# Shaping a minibinder against a DUF1488 protein

The surface covered by this binder had a loop bearing a tryptophan and a proline, next to helices lined with charged and polar side chains. It belonged to a DUF1488 family protein from Paraburkholderia, and the sequence used may represent just one domain. The binder was a helical miniprotein of 91 residues.

Target sequence: MDSTFAADVSLSADGKLVLFFISAHNQSVQCSISREALEQHFWLPAGANDARTLKAFADGRQRITAAAERRMLKSSGAPIALNTAEFARQ

Starting binder: PSEEEKLFKEAKRLLRKIHDALVDPGTSAEAIFRLLSRARRVFKKAAKKLSKERFDFAIEDGERLIRAHEDDGFPEYLKILRDILEEAKNQ

Predicted complex (target, then binder):
């Protein structure tokens, strides 16, 4: 089981995305999840600061990374952007 | 939709209502306790009627909600919700 470190998780410059990587087959794939998806599906309060945003990501990490991995099956290493719709059906 | 699907959606909807109530300073304690009472009944049913997969999701979602608010000064409401989730898991 590989470990995910906070050092590989950051916020976008405009604060609207949490940026992270997933690893597959000798490749790092850049991923993002929108703040709106965190608010709708991962209990981030509206207007929350950066620390709460990163906490919401960390608390939902297993589910978020699973979603990114499913998207990776459809793409060839392109960056993966997860939005609210990704989590509407579980 | 099936009765299972309706129950699953109700559990998720109640967690959302509890979250919104905790965020809104205008929500009365009475309103929060009514939501918690309803959540207790719904999660008890969920333990009996949902698939393991959906039940586990609902429980984990509730646990994430508790963690999201743990530093916000609502220890009694969160303790009640935690008790609700634990009671449901021990059905």
């Amino acid at each position: 089981m590989d470990s995910t470190f906070a050092a590989d998780v950051s916020l976008s410059a405009d604060g609207k995305l949490v940026l992270f990587f997933i690893s597959a087959h000798n490749q790092s794939v850049q991923c993002s999840i929108s703040r709106e998806a965190l608010e709708q599906h991962f209990w981030l309060p509206a207007g929350a600061n950066d620390a709460r945003t990163l906490k919401a990501f960390a608390d939902g990490r297993q589910r978020i990374t699973a979603a990114a991995e499913r998207r990776m099956l459809k793409s060839s290493g392109a960056p993966i952007a997860l939005n609210t719709a990704e989590f509407a059906r579980q | 939709p099936s009765e299972e699907e309706k129950l699953f959606k109700e559990a998720k909807r109640l967690l959302r209502k509890i979250h919104d109530a905790l965020v809104d300073p205008g929500t009365s304690a009475e309103a929060i306790f009514r939501l918690l009472s309803r959540a207790r009944r719904v999660f008890k049913k969920a333990a009996k009627k949902l698939s393991k997969e959906r039940f586990d999701f609902a429980i984990e979602d509730g646990e994430r909600l508790i963690r999201a608010h743990e530093d916000d000064g609502f220890p009694e409401y969160l303790k009640i919700l935690r008790d609700i989730l634990e009671e449901a898991k021990n059905q």

Nothing here was measured: every structure and every effect on binding came from computational prediction. Each mutant was made from, and compared with, the best design so far, called the template. Target residues are labelled as such, and all others belong to the binder.

## R16->M and H19->L

On helix 1, R16 hydrogen-bonded to the backbone of target E39 and Q40 and leaned on target W43, while H19 lay against target W43 and P45. Predicted affinity was far lower. No reliable pose emerged, perhaps because neither new side chain could replace the lost polar groups.

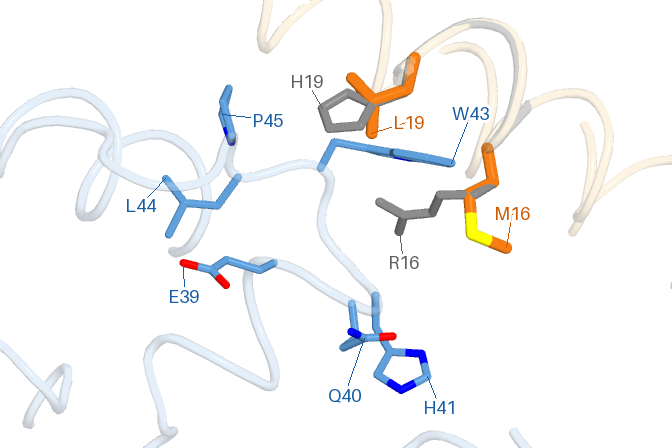
R16->M and H19->L overlaid on the template's pose, with old side chains gray, new ones orange, and target E39, Q40, W43 and P45 blue. Here and below, any dashes link polar atoms that lie close in one sampled model; the text follows the consensus of the predictions, so the two can differ.

## H19->E and R67->E

Glutamates replaced H19, beside the target's loop, and R67 on helix 3, which formed a salt bridge with target D59. The mutant was predicted to bind far worse and could not be placed with confidence. Repulsion between E67 and target D59 may have contributed.

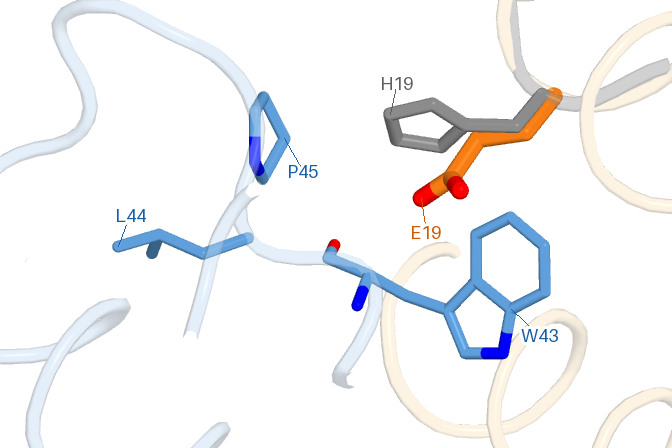
H19->E overlaid on the template's pose, near target W43, L44 and P45.

## D61->Q and D72->H

D61 on helix 3 rested against target W43 and hydrogen-bonded to it, while loop residue D72 paired with target R52. This mutant was expected to be a weaker binder. Q61 kept only a backbone hydrogen bond, and H72 traded the salt bridge for packing and a hydrogen bond. Losing either acid could explain the drop.

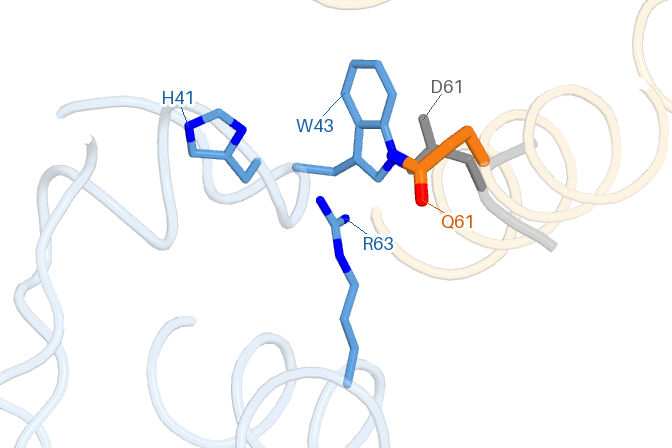
D61->Q beside target H41, W43 and R63.

## L65->F and E70->R

On helix 3, L65 touched target W43 and E70 formed a salt bridge with target K55. Predicted affinity fell steeply, and the pose became uncertain. Arginine facing lysine would be unfavorable, and phenylalanine may have crowded the tryptophan.

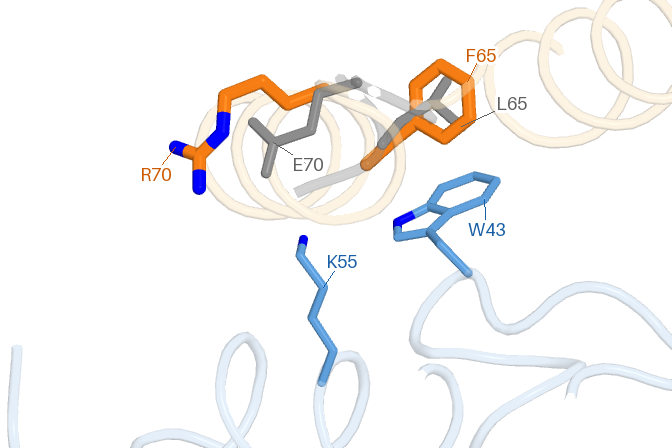
L65->F and E70->R with target W43 and K55.

## H19->Y and R67->V

Tyrosine replaced the histidine lying against target W43 and P45, and valine replaced the partner of target D59. The result was expected to be a much weaker binder. Without a trustworthy pose, the larger ring and the missing charge both remained suspects.

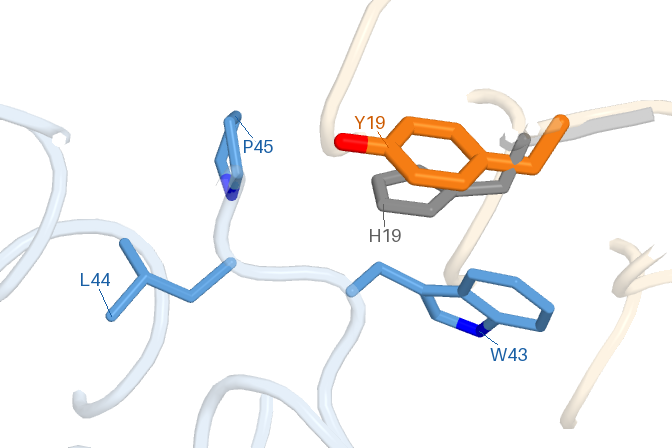
H19->Y beside target W43, L44 and P45.

## E60->D and F74->H

Neither E60 on helix 3 nor F74 in a loop touched the target consistently. The mutant was predicted to bind better and became the template. D60 formed a salt bridge with target R63, which also gained a salt bridge with D61, a backbone hydrogen bond with F57 and packing with R64. H74 made no steady contact. Closer engagement of the target's arginine was a plausible cause, though neither substitution was tested alone.

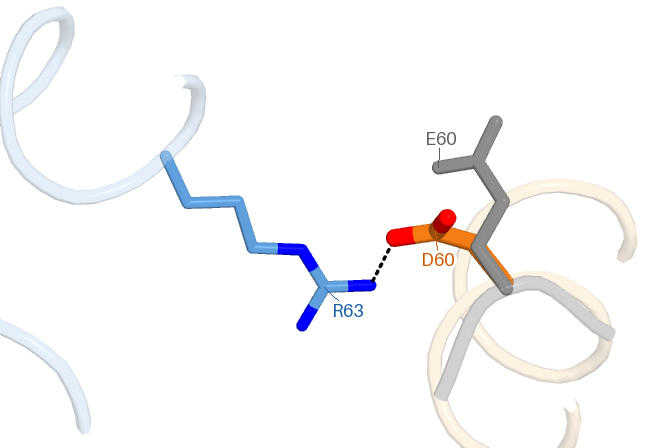
E60->D with target R63.

## L15->V and H19->E

L15 and H19, a turn apart on helix 1, both rested on target W43. Predicted affinity was much lower than the new template's. No dependable complex was found; a shorter side chain and an acid probably made poor cover for the tryptophan.

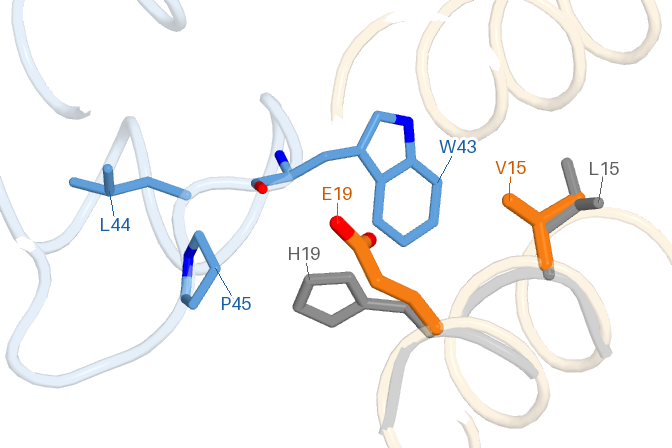
L15->V and H19->E overlaid on the template's pose, near target W43, L44 and P45.

## R64->P and R67->K

On helix 3, R64 lay against target F42 and the similarly charged target R63, while R67 shared a backbone hydrogen bond with target K55. The mutant was predicted to bind worse. K67 added a salt bridge with target D59, but P64 only grazed target W43, and F8 and K12 lost their contacts with target Q90. Proline, which lacks a backbone amide hydrogen, may have distorted the helix.

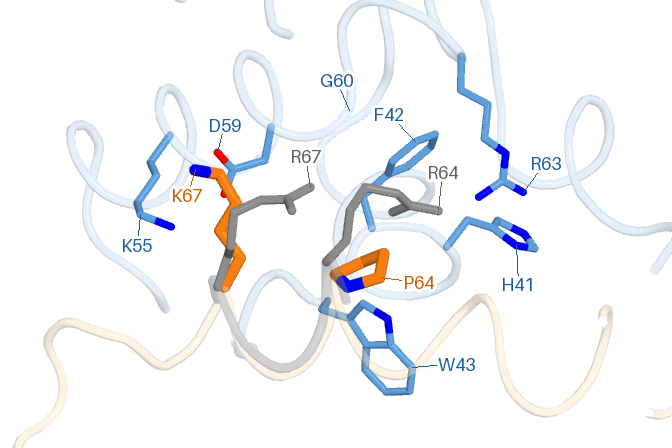
R64->P and R67->K among target F42, W43, K55, D59 and R63.

## E30->K and R64->L

E30 on helix 2 had no regular partner on the target, and R64 still held its positive charge near target R63. Predicted affinity was far higher, and this mutant became the template. L64 settled against target D59, K30 made no steady contact, and D61 gave up a hydrogen bond to target W43. Relieving repulsion with a helix-friendly nonpolar residue was the likeliest explanation, although K30 may have contributed.

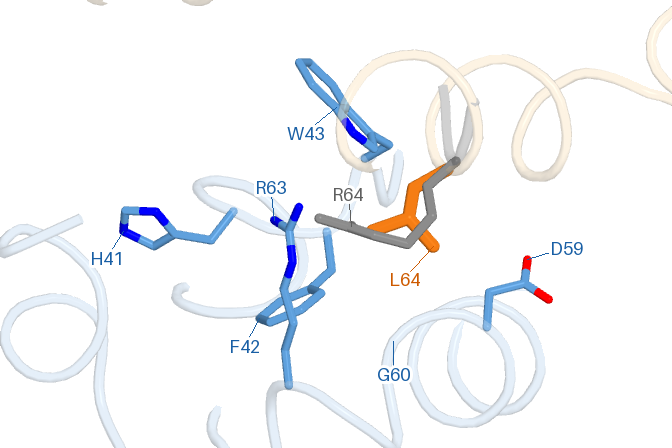
R64->L among target F42, W43, D59 and R63.

## H19->I and A68->D

H19 touched the target's loop, while A68 on helix 3 sat against target W43 and shared a backbone hydrogen bond with target R52. The mutant was predicted to bind far worse. Its placement was unreliable, possibly because it lost the histidine ring or brought an acid near target D59.

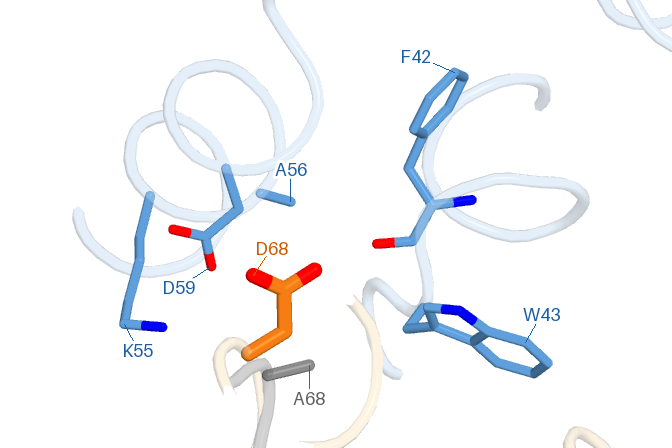
A68->D overlaid on the template's pose, near target W43, K55, A56 and D59.

## K12->S and H19->V

On helix 1, K12 hydrogen-bonded to the backbone of target Q90, and H19 met target W43 and P45. Predicted affinity dropped sharply. The binder adopted a different pose, with S12 brushing target Q62 and V19 lacking a steady partner. The shorter side chains may have been unable to hold helix 1 in place.

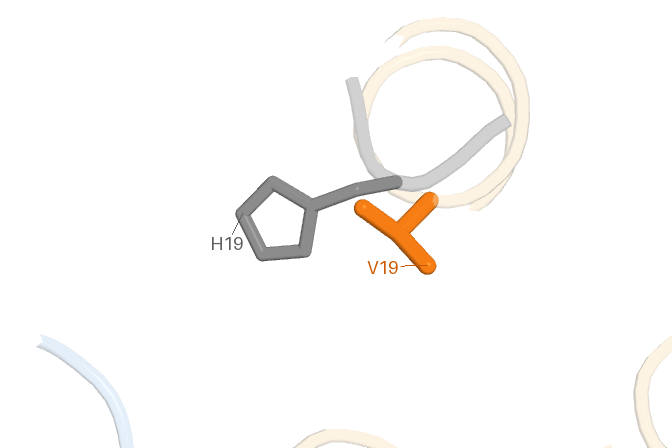
H19->V with the template overlaid on the mutant's pose and no target residue within drawing range.

## F57->Y and L65->F

On helix 3, F57 lay against target R63 and Q90, and L65 against target W43. This pair was expected to give a weaker binder. Both positions kept their partners and Y57 added a hydrogen bond to target R63, but K12 lost its bond to target Q90. Extra bulk may have disturbed the fit.

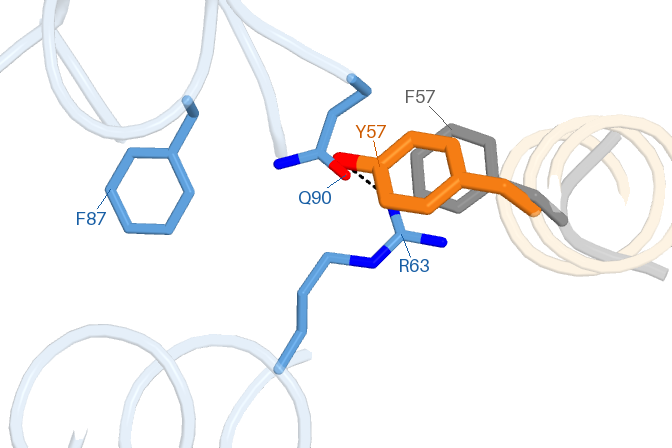
F57->Y with target R63, F87 and Q90.

## R16->K and D72->E

Both substitutions preserved charge. R16 bonded to the backbone of target E39 and Q40, and D72 paired with target R52. Predicted affinity was about the same, so the template stayed. E72 kept the salt bridge and added packing, while K16 touched only target W43. The arginine's hydrogen bonds seemed dispensable, unless E72 compensated for them.

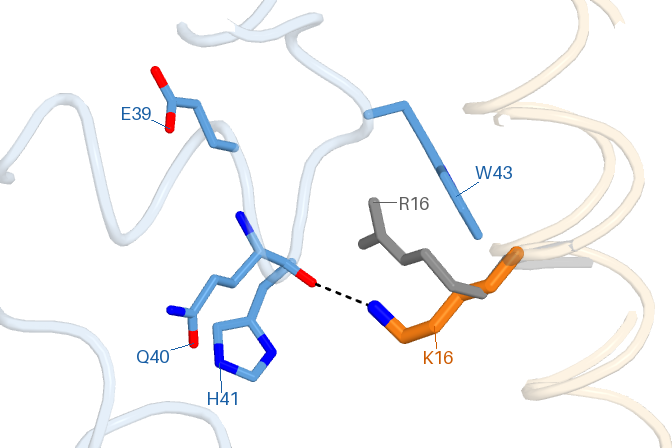
R16->K beside target E39, Q40, H41 and W43.

## F8->Y and F57->Y

F8 on helix 1 just reached target Q90, and F57 rested on target R63 and Q90. Predicted binding was essentially unchanged, and the template was retained. Y8 packed against target Q90, while target R63 gained a hydrogen bond with Y57 and packing with D60. Since Y57 appeared tolerable here, L65->F became the likelier cause of the loss when those two were combined.

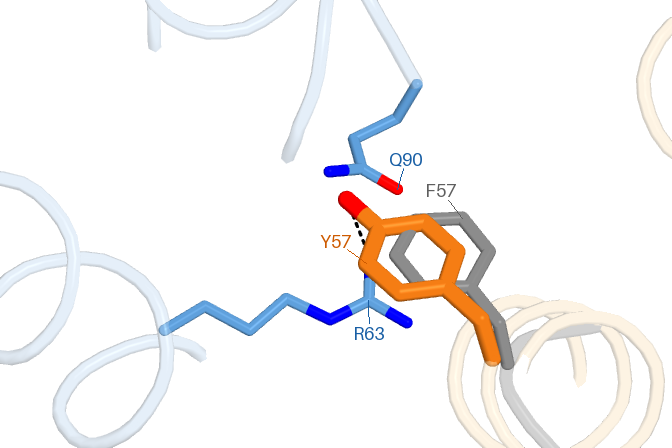
F57->Y with target R63 and Q90.

## L15->I and L64->V

L15 contacted target W43, and L64 contacted target D59. The mutant was expected to be a far weaker binder, and it had no convincing pose. Isoleucine and valine branch next to the backbone, so they may have fitted these helical sites poorly despite being nonpolar like leucine.

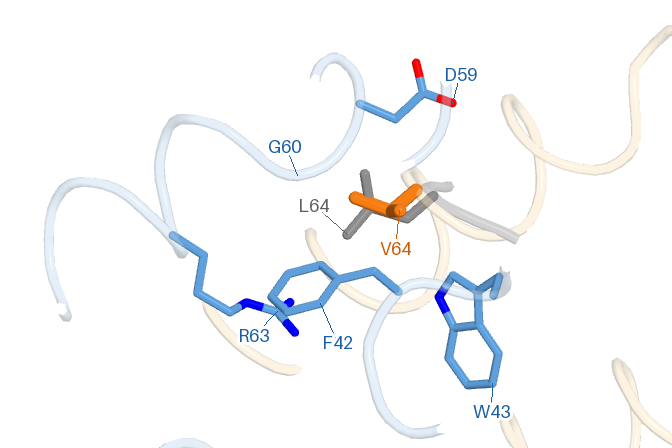
L64->V among target F42, W43, D59 and R63.

## D60->Q and A68->E

D60 formed a salt bridge with target R63, and A68 nestled against target W43. Predicted affinity was lower. Q60 made only a hydrogen bond to the arginine. E68 paired with target K55, but E70 lost that same salt bridge, and the new acid sat near target D59. A bridge had merely moved, probably at the price of repulsion.

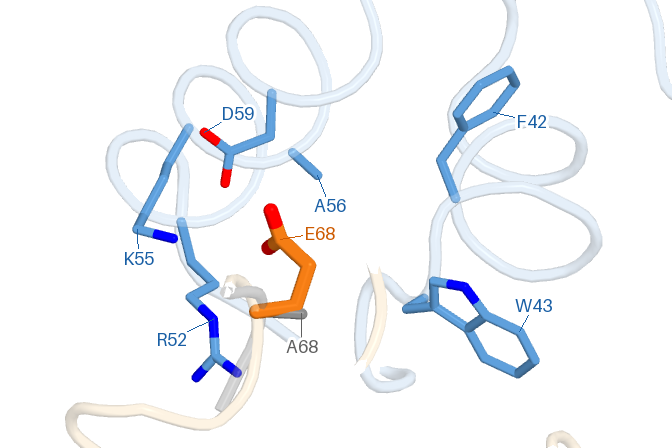
A68->E among target W43, R52, K55, A56 and D59.

## A29->S and D60->E

A29 on helix 2 had no consistent target contact, and D60, paired with target R63, reverted to glutamate. The mutant was predicted to bind about equally well and was not adopted. S29 found no steady partner, while E60 kept the salt bridge. Either acid apparently served in this template, which cautioned against crediting the earlier gain to E60->D alone.

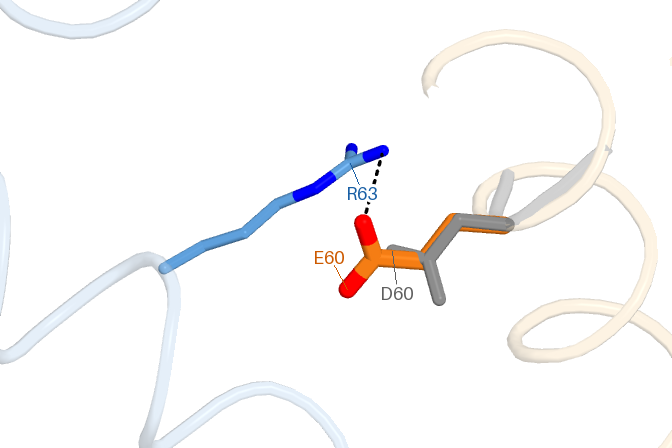
D60->E with target R63.

## L15->M and V23->F

On helix 1, L15 touched target W43 and V23 touched target P45. The result was predicted to bind worse. Both new residues kept those partners, but H19 lost contact with target P45, and R16 no longer packed against target Q40. The longer side chains may have nudged the helix outward.

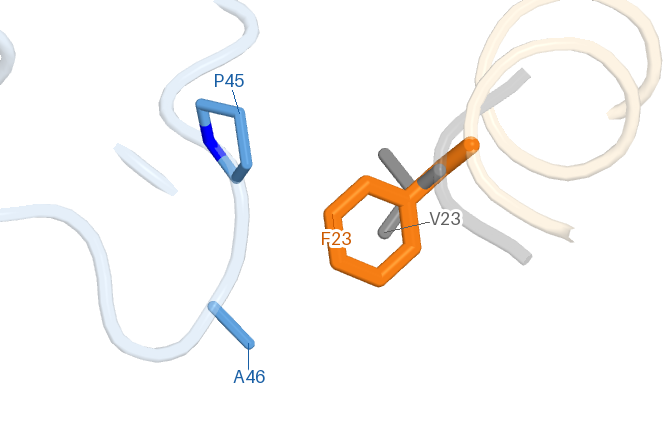
V23->F beside target P45 and A46.

## A68->Y and E70->D

A68 sat against target W43, and E70 reached target K55 to form a salt bridge. Predicted affinity was far lower. Y68 contacted target W43, P45 and R52, but the pose shifted: D70 had no steady partner, and K12, R16 and V23 lost contacts. The large ring may have displaced the binder, and aspartate may have been too short to reach the lysine.

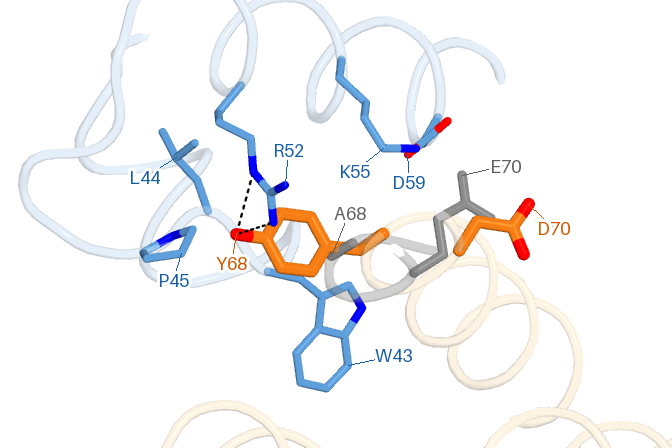
A68->Y and E70->D among target W43, P45, R52, K55 and D59.

## The resulting design

The best design carried E30->K, E60->D, R64->L and F74->H. Its predicted affinity was far higher than the starting binder's, and its interface was modelled with confidence.

Final binder: PSEEEKLFKEAKRLLRKIHDALVDPGTSAKAIFRLLSRARRVFKKAAKKLSKERFDFAIDDGELLIRAHEDDGHPEYLKILRDILEEAKNQ

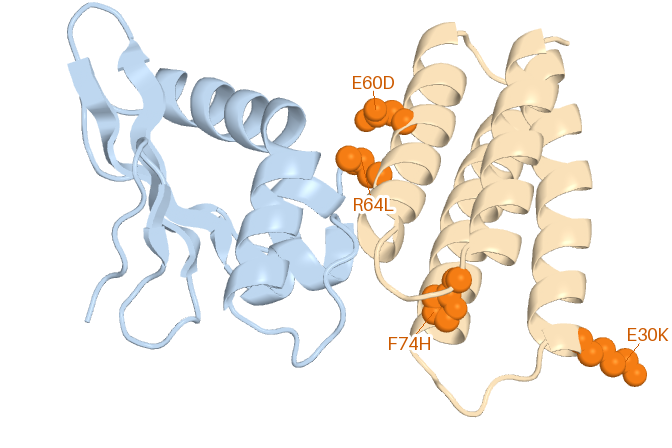
The whole complex, with the target pale blue, the binder pale orange and the substituted side chains as orange spheres.

## What this target wants

The predictions favored a close-fitting surround for target W43, built from L15, R16, H19, D61, L65 and A68, with H19 and V23 also covering target P45. The preferred designs had leucine at binder positions 15 and 65, valine at 23 and a small alanine at 68. Every mutant lacking H19 was predicted to bind far worse, although substitutions always came in pairs, so each individual preference remained an inference.

Around that core, the predictions favored complementary charges: acids at binder positions 60 and 61 for target R63, glutamate at 70 for target K55, and either acid at 72 for target R52. They accepted arginine or lysine at 16 and phenylalanine or tyrosine at 57, and leaned toward arginine at 67 and an uncharged leucine at 64, both beside target D59. They disfavored like charges facing each other, proline in helix 3, beta-branched replacements for the interface leucines, and extra bulk against the target's tryptophan and proline.